# Varying an antibody against a clostridial carrier domain-containing protein

The target is a carrier domain-containing protein from Clostridia, possibly a single domain of it. The site combines helical surfaces with neighbouring loops and offers both charged and hydrophobic side chains.

Target sequence: MGYQDDYVMRTISDLVRAIARLVLGKSDIDYDLPEDEDKYTDLDRVYKRLKDLVDEGNINDAENLLTDELDTDSLDCLEMALTFYMYLNQLKDEELYTANYSREEIVDGINSVCAEYGISGFEHFVDTTMV

Starting antibody Fv: VH: EVQLVQSGAEVKKPGSSVKVSCKASGYTSKWYIFSWVRQAPGQGLEWMGEILGIFGIAYYAQKFQGRVTITADESTSTAYMELSSLRSEDTAVYYCARDDDLDVAFGYWGQGTLVTVSS VL: NFMLTQPHSVSESPGKTVTISCTRSSGSSDSKEVQWYQQRPGSAPTTVIYRTSDRPSGVPDRFSGSIDSSSNSASLTISGLKTEDEADYYCQSSARGPIGLVFGGGTKLTVL

The predicted pose of the binder on its target:
Amino acid sequence: MGYQDDYVMRTISDLVRAIARLVLGKSDIDYDLPEDEDKYTDLDRVYKRLKDLVDEGNINDAENLLTDELDTDSLDCLEMALTFYMYLNQLKDEELYTANYSREEIVDGINSVCAEYGISGFEHFVDTTMV
Amino acid sequence: EVQLVQSGAEVKKPGSSVKVSCKASGYTSKWYIFSWVRQAPGQGLEWMGEILGIFGIAYYAQKFQGRVTITADESTSTAYMELSSLRSEDTAVYYCARDDDLDVAFGYWGQGTLVTVSS
Amino acid sequence: NFMLTQPHSVSESPGKTVTISCTRSSGSSDSKEVQWYQQRPGSAPTTVIYRTSDRPSGVPDRFSGSIDSSSNSASLTISGLKTEDEADYYCQSSARGPIGLVFGGGTKLTVL
Repeated sequence: MGYQDDYVMRTISDLVRAIARLVLGKSDIDYDLPEDEDKYTDLDRVYKRLKDLVDEGNINDAENLLTDELDTDSLDCLEMALTFYMYLNQLKDEELYTANYSREEIVDGINSVCAEYGISGFEHFVDTTMV
Repeated sequence: EVQLVQSGAEVKKPGSSVKVSCKASGYTSKWYIFSWVRQAPGQGLEWMGEILGIFGIAYYAQKFQGRVTITADESTSTAYMELSSLRSEDTAVYYCARDDDLDVAFGYWGQGTLVTVSS
Repeated sequence: NFMLTQPHSVSESPGKTVTISCTRSSGSSDSKEVQWYQQRPGSAPTTVIYRTSDRPSGVPDRFSGSIDSSSNSASLTISGLKTEDEADYYCQSSARGPIGLVFGGGTKLTVL
């Protein structure tokens, strides 16, 4: 992983933490699936399907499903969406490329989700923090 | 360690505006939020709003929406709070506070600025 | 859109333990992280607990924080009370959404 890639990965993490702080009122996101599948909510089932699609190499299909399933009245859904993009951000550039995806598309995806929730001001976060 | 130094006390007439400054000195982290909190005499703490430093993203408590403007000047490490259309109820000590590393807590507080609104 | 309710005052003797409660008025969509601030007369507040139970550097370990999700409340506990602990104590939590932060009404601690 090159120096530029490491910096972009960390900047994406910082972007998610900034949204968590200012919009979710949290120090960081902390959504994860319950250990017991009997405890899954509808939101958990969506996230599980997103992870499965990513693990199968179908990242664009996962992102399309996320877009279809967004509930803009639910901040828990926003937190799940951010968790999905952090899951993508853990992948290597080669894994993203093989899936016809890119690390820049993670930033675009986060900004698109923010726009759906009426959240603005973060569109240049990556450019500003690269200084 | 960060120190926050605020501008001096002010006496204002009703209907005017006040602008309080808060200068940060010392080492600061990359990520910071300036918040403004006021305290009327004998009363508790009241959050007014905040700004995420270098991005200029500001949020205001609904009570103050339309009367308060919070800004920051990155080159001087100084935040500002301007409150307009002052009333006697706005007599208070105004504190700035700073939240580093995107925590939800105020790690540093200024000394406070007394603003007195009297006719 | 929620309130944090604290007792108006508490008192206890030096060397004893006091607990200050902070009860939120509304439900699970709001942040549950709670911060605690100490304010001595004539001084700015200082942080004594953040993220519910973490202490900033320099805060004695006799200050502790906890949460009881069944009663939707947080607590600041001060053991081994000292006269210097006499102060006002404020809890604070964050509302979810861009409107941010809510303070409790404050608790005056008297050490007798």

All structures and binding effects here are computed, not measured. Numbering is sequential along each chain. Antibody residues are marked heavy or light, and unmarked residues belong to the target. Each variant is compared with its parent, the best design so far, and its mutations carry forward only if it becomes the new parent.

## Heavy F55L and L102W

Heavy F55L with heavy L102W gives a predicted gain and becomes the parent. In CDR-H2, leucine keeps phenylalanine's contact with F125 and adds T128. In CDR-H3, the broader tryptophan covers R21 as well as R17 and A18. Heavy K30 gains a hydrogen bond to T129, while heavy D101 loses one to R17. Wider packing may help, but neither mutation can be credited alone.

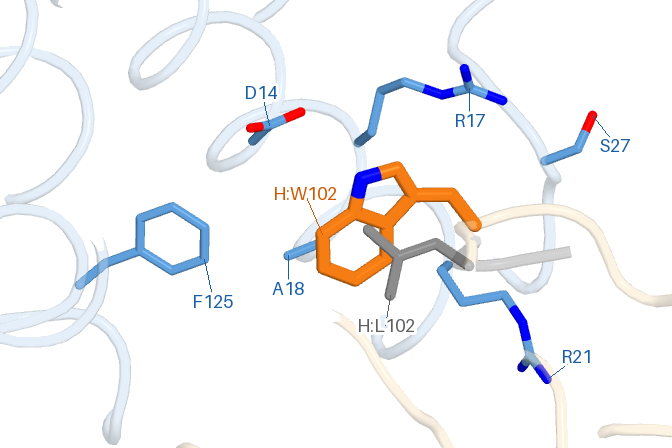
Heavy L102W near R17, A18 and R21, with the old side chain gray, the new one orange and target residues blue. Each close-up shows one of several predicted models, with close polar atoms joined by dashes; the description keeps to bonds found in a majority of the models.

## Heavy L52Y and I57T

The variant with heavy L52Y and I57T, both in CDR-H2, is expected to be a weaker binder. Tyrosine meets L22 as leucine did, but threonine gives up isoleucine's contacts with L22, G121 and F122. A smaller, more polar side chain probably covers this hydrophobic patch poorly.

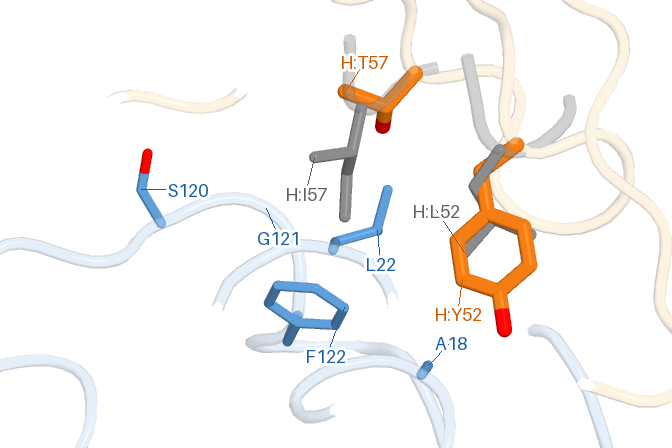
Heavy L52Y and I57T with L22, G121 and F122.

## Heavy W31Y and V104W

Heavy W31Y and V104W leave predicted binding about the same. In CDR-H1, tyrosine reproduces tryptophan's hydrogen bond to D14 and its packing against D14, F125 and T129, as suits another aromatic donor. In CDR-H3, tryptophan adds G25 to valine's contact with R21, without a net benefit for the pair.

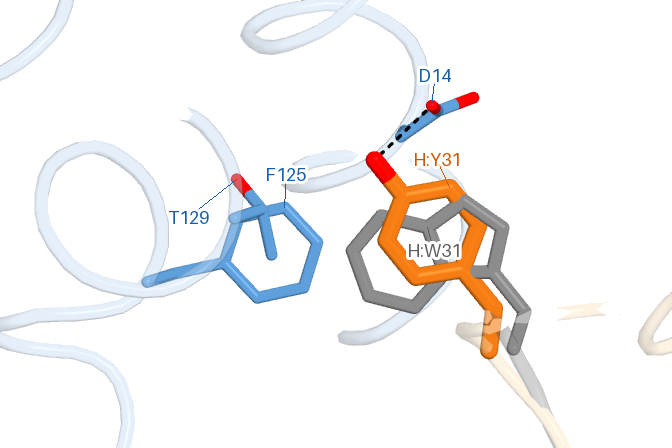
Heavy W31Y beside D14, F125 and T129.

## Heavy E50Q and W102Y

A predicted loss follows from heavy E50Q and W102Y. Neutral glutamine in CDR-H2 trades the salt bridge with R21 for a hydrogen bond to the L22 backbone. Tyrosine only grazes R21 and S27, where tryptophan lay against R17, A18 and R21. Both changes plausibly loosen the hold around R21.

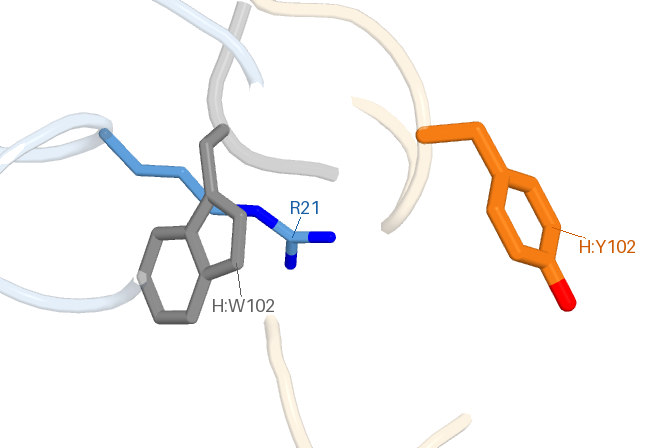
Heavy W102Y near R21, with the old binder laid onto the new pose.

## Heavy V104F and light G97F

With heavy V104F and light G97F, the antibody is expected to be a stronger binder, and it becomes the parent. The heavy-chain phenylalanine reaches beyond R21 to G25 and K26, a loop where glycine leaves room for a flat ring. In CDR-L3, a glancing contact gives way to packing against V23 and a hydrogen bond between the backbones. Either mutation could contribute.

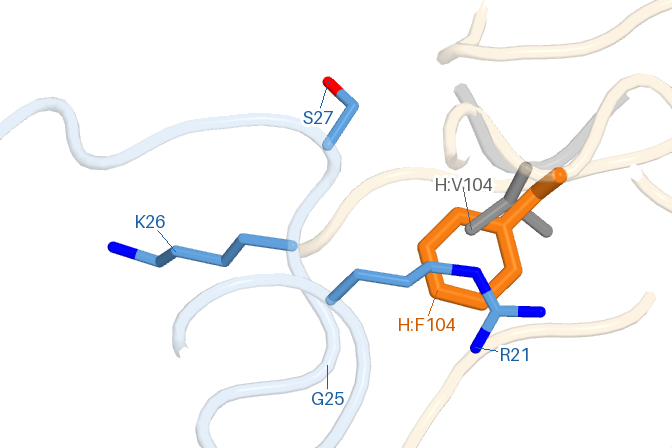
Heavy V104F with R21, G25, K26 and S27.

## Heavy L52F and light S94Y

Heavy L52F plus light S94Y brings a predicted loss. Phenylalanine retains L22 and adds F125. In CDR-L3, tyrosine keeps serine's contact with G25, reaches L24 and hydrogen-bonds to the L22 backbone. These added contacts do not explain the result.

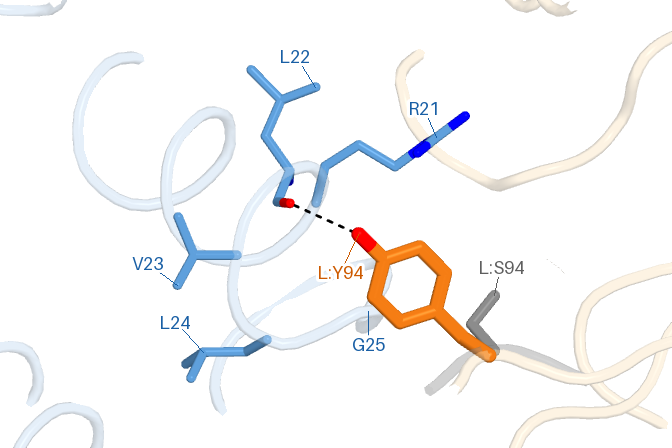
Light S94Y beside L22, L24 and G25.

## Heavy I54V and F104L

Heavy I54V and F104L are expected to make a weaker binder. Valine in CDR-H2 stays at the fringe near T128, like isoleucine. Leucine keeps R21 and K26 but loses G25, and heavy D101 loses its hydrogen bond to R17. Reduced coverage of the target loop is a possible cause.

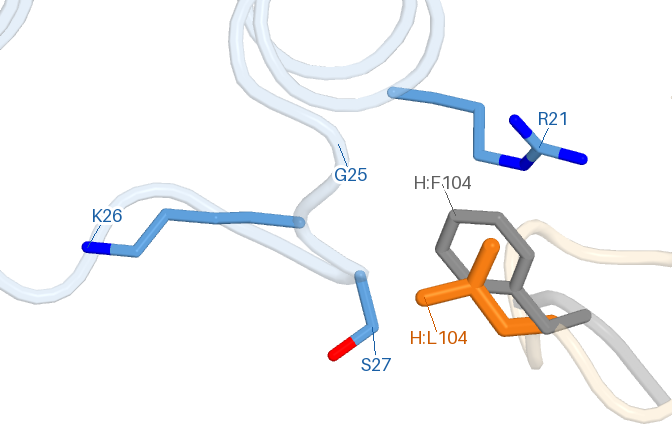
Heavy F104L with R21, G25 and K26.

## Heavy I33W and Y59W

The predicted loss from heavy I33W and Y59W is large. Tryptophan in CDR-H1 adds A18 to the existing R21 and L22 contacts, while the one in CDR-H2 stays on L22. However, heavy L52 loses L22 and heavy W102 loses R21, suggesting that the bulky rings displace their neighbours.

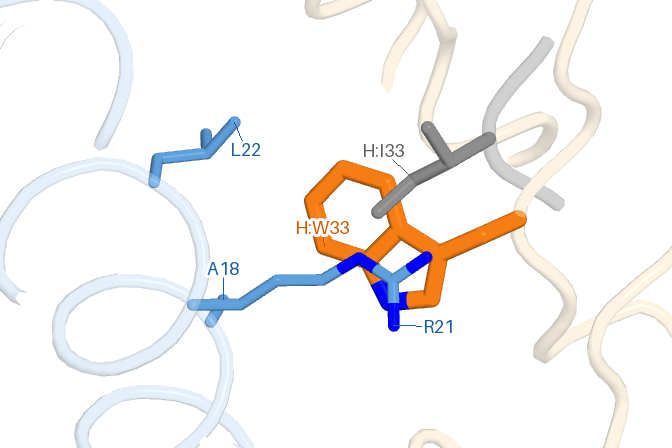
Heavy I33W next to A18, R21 and L22.

## Heavy F104W and light S94T

Pairing heavy F104W with light S94T yields a predicted loss. Tryptophan exchanges the K26 contact for S27, and threonine meets G25 as serine did. Light R96 now lies near K26, so repulsion between positive charges may contribute.

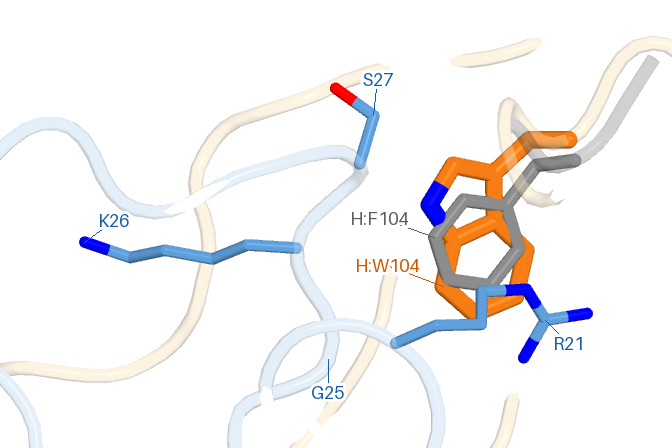
Heavy F104W with R21, G25, K26 and S27.

## Heavy W31D and F104Q

A weaker binder is expected from heavy W31D and F104Q. Aspartate forms a salt bridge with R17, but sits near the like-charged D14 and abandons tryptophan's packing against F125, T128 and T129. Glutamine merely brushes the surface that phenylalanine covered. The pose shifts, perhaps because both aromatic supports are gone.

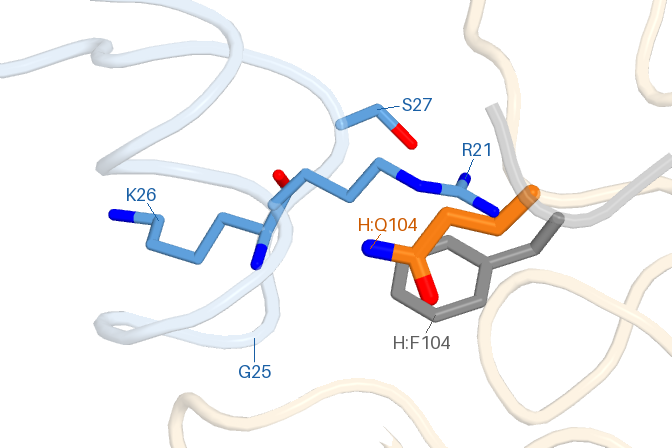
Heavy F104Q near R21, G25, K26 and S27.

## Heavy L52M and F104E

Heavy L52M and F104E produce a predicted loss. Methionine keeps L22 and adds A18, whereas glutamate makes no lasting contact in place of the ring. Although R21 and K26 are positive, this spot seems to favor packing over an opposite charge.

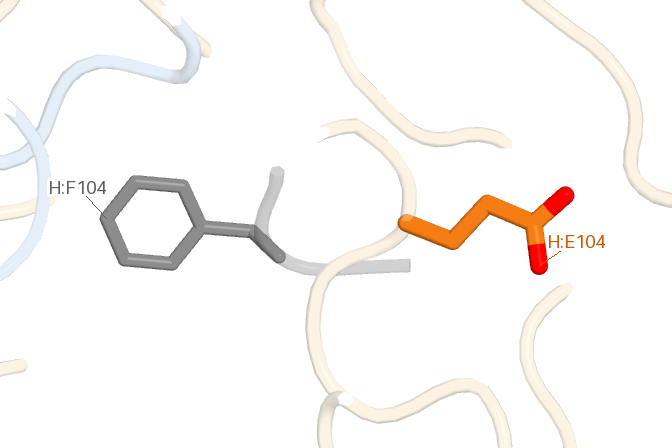
Heavy F104E, with the old binder laid onto the new pose and no target residue close enough to draw.

## Light E33N and I99W

The variant carrying light E33N and I99W is expected to be a much weaker binder. In CDR-L1, the shorter asparagine loses glutamate's hydrogen bonds to the side chain and backbone of S27. In CDR-L3, tryptophan spreads from L22 to L24 and G25, while heavy I33 and heavy Y59 lose L22. Both lost polar bonds and crowding may matter.

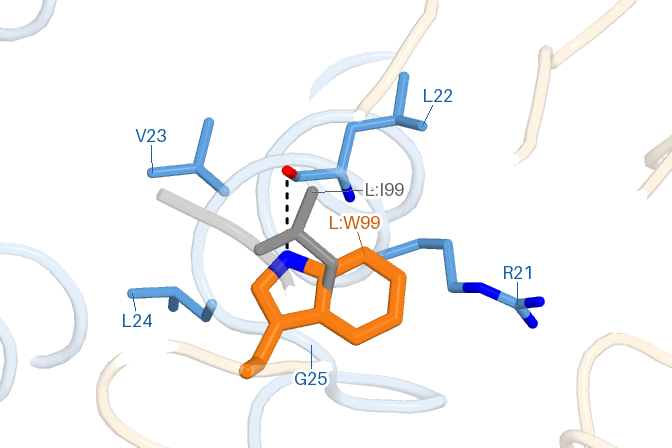
Light I99W beside L22, L24 and G25.

## Heavy D103Y and F104Q

For heavy D103Y with F104Q, the result is a predicted loss. Tyrosine, like aspartate before it, hardly engages the target. Glutamine retains R21 and hydrogen-bonds to the G25 backbone, which may not make up for the ring's packing against G25 and K26.

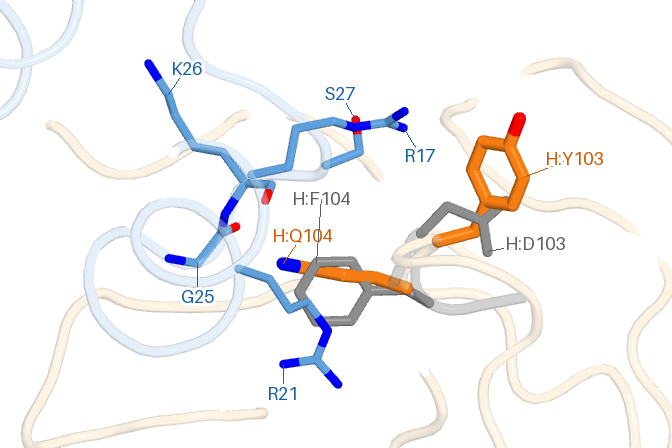
Heavy D103Y and F104Q with R17, R21, G25 and K26.

## Heavy I33L and W102P

Heavy I33L and W102P cause a large predicted loss. Leucine preserves the R21 and L22 contacts. Proline only skims R17, where tryptophan spanned D14, R17, A18, R21 and F125. Heavy F104 also leaves G25 and K26, so proline's constrained backbone may reshape CDR-H3.

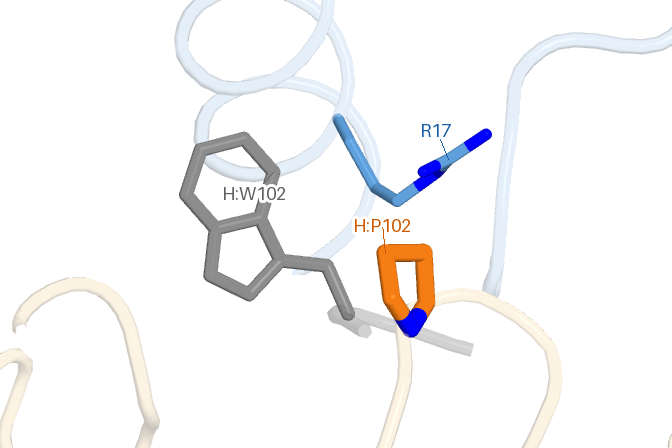
Heavy W102P near R17, with the old binder laid onto the new pose.

## Heavy L55F and light F97I

Predicted binding is essentially unchanged by heavy L55F and light F97I. The restored phenylalanine touches T128 and T129 rather than F125 and T128. Isoleucine trades the V23 contacts for L75. New hydrogen bonds from light S31 and light R96 to the target backbone may compensate.

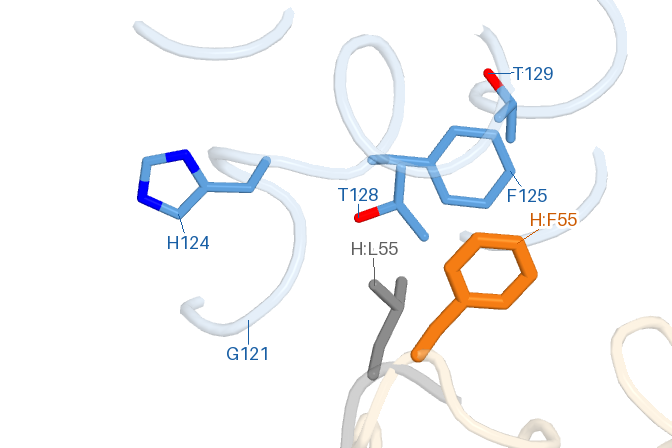
Heavy L55F with F125, T128 and T129.

## Heavy W102L and light F97G

Heavy W102L and light F97G, both returns to starting residues, give a predicted gain, and this variant becomes the parent. Leucine holds R17, A18 and R21 but releases D14 and F125. Glycine keeps the backbone hydrogen bond with V23, which evidently needs no ring. Heavy W31 regains packing against D14 and heavy K30 bonds to T129 again, so less bulk may let neighbours settle.

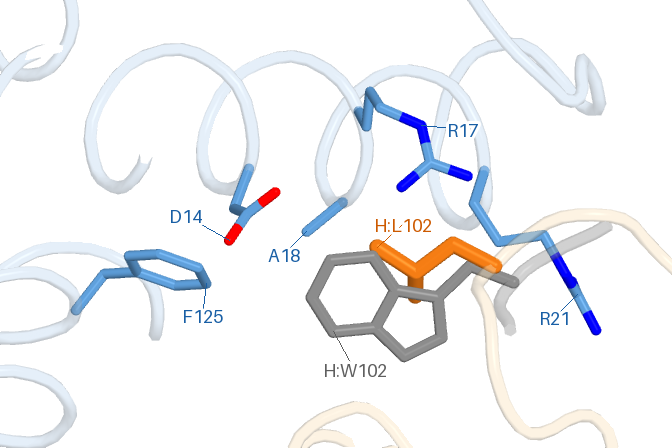
Heavy W102L with D14, R17, A18, R21 and F125.

## Heavy F104Y and light S31N

Heavy F104Y with light S31N is expected to be a far weaker binder. Tyrosine keeps the ring's contacts and adds hydrogen bonds to the backbone of R21, G25 and K26. Yet asparagine in CDR-L1 loses serine's bond to G25, and light I99 loses its backbone bond and packing with L22. These losses may outweigh the additions, though either mutation could be responsible.

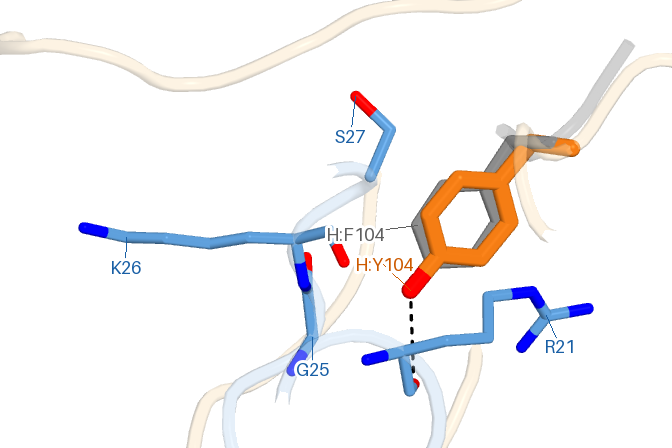
Heavy F104Y with R21, G25, K26 and S27.

## The final design

The best design overall comes from the heavy W102L and light F97G variant: VH: EVQLVQSGAEVKKPGSSVKVSCKASGYTSKWYIFSWVRQAPGQGLEWMGEILGILGIAYYAQKFQGRVTITADESTSTAYMELSSLRSEDTAVYYCARDDDLDFAFGYWGQGTLVTVSS VL: NFMLTQPHSVSESPGKTVTISCTRSSGSSDSKEVQWYQQRPGSAPTTVIYRTSDRPSGVPDRFSGSIDSSSNSASLTISGLKTEDEADYYCQSSARGPIGLVFGGGTKLTVL

It differs from the start only by heavy F55L and V104F, which together give a large predicted gain. Neither is tested alone.

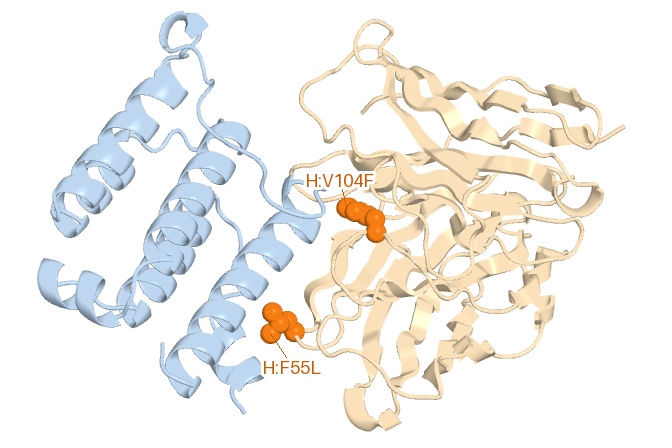
The final complex, with the target pale blue, the binder pale orange and side chains that differ from the start as orange spheres.

## What this target wants

The predictions favor an interface centred on R21 and L22. Acidic heavy E50 and heavy D99 pair with R21, while heavy I33, heavy L102 and heavy F104 pack around it. Phenylalanine is the preferred side chain at heavy 104, lying along the G25 to S27 loop. Every variant replacing it shows a predicted loss, although each also carries another mutation.

Medium-sized hydrophobic residues at heavy 52, 55 and 57 and light 99 suit the surface formed by L22, F122 and F125. Heavy 31 favors an aromatic hydrogen-bond donor facing D14. Light S31 and light E33 supply hydrogen bonds to the target loop, and light R96 pairs with D76.

The predictions argue against extra bulk around L22, proline at heavy 102, polar replacements at heavy 57 or 104, and removing the acidic partners of R21 and S27. Added contacts are worth judging alongside what neighbouring residues lose.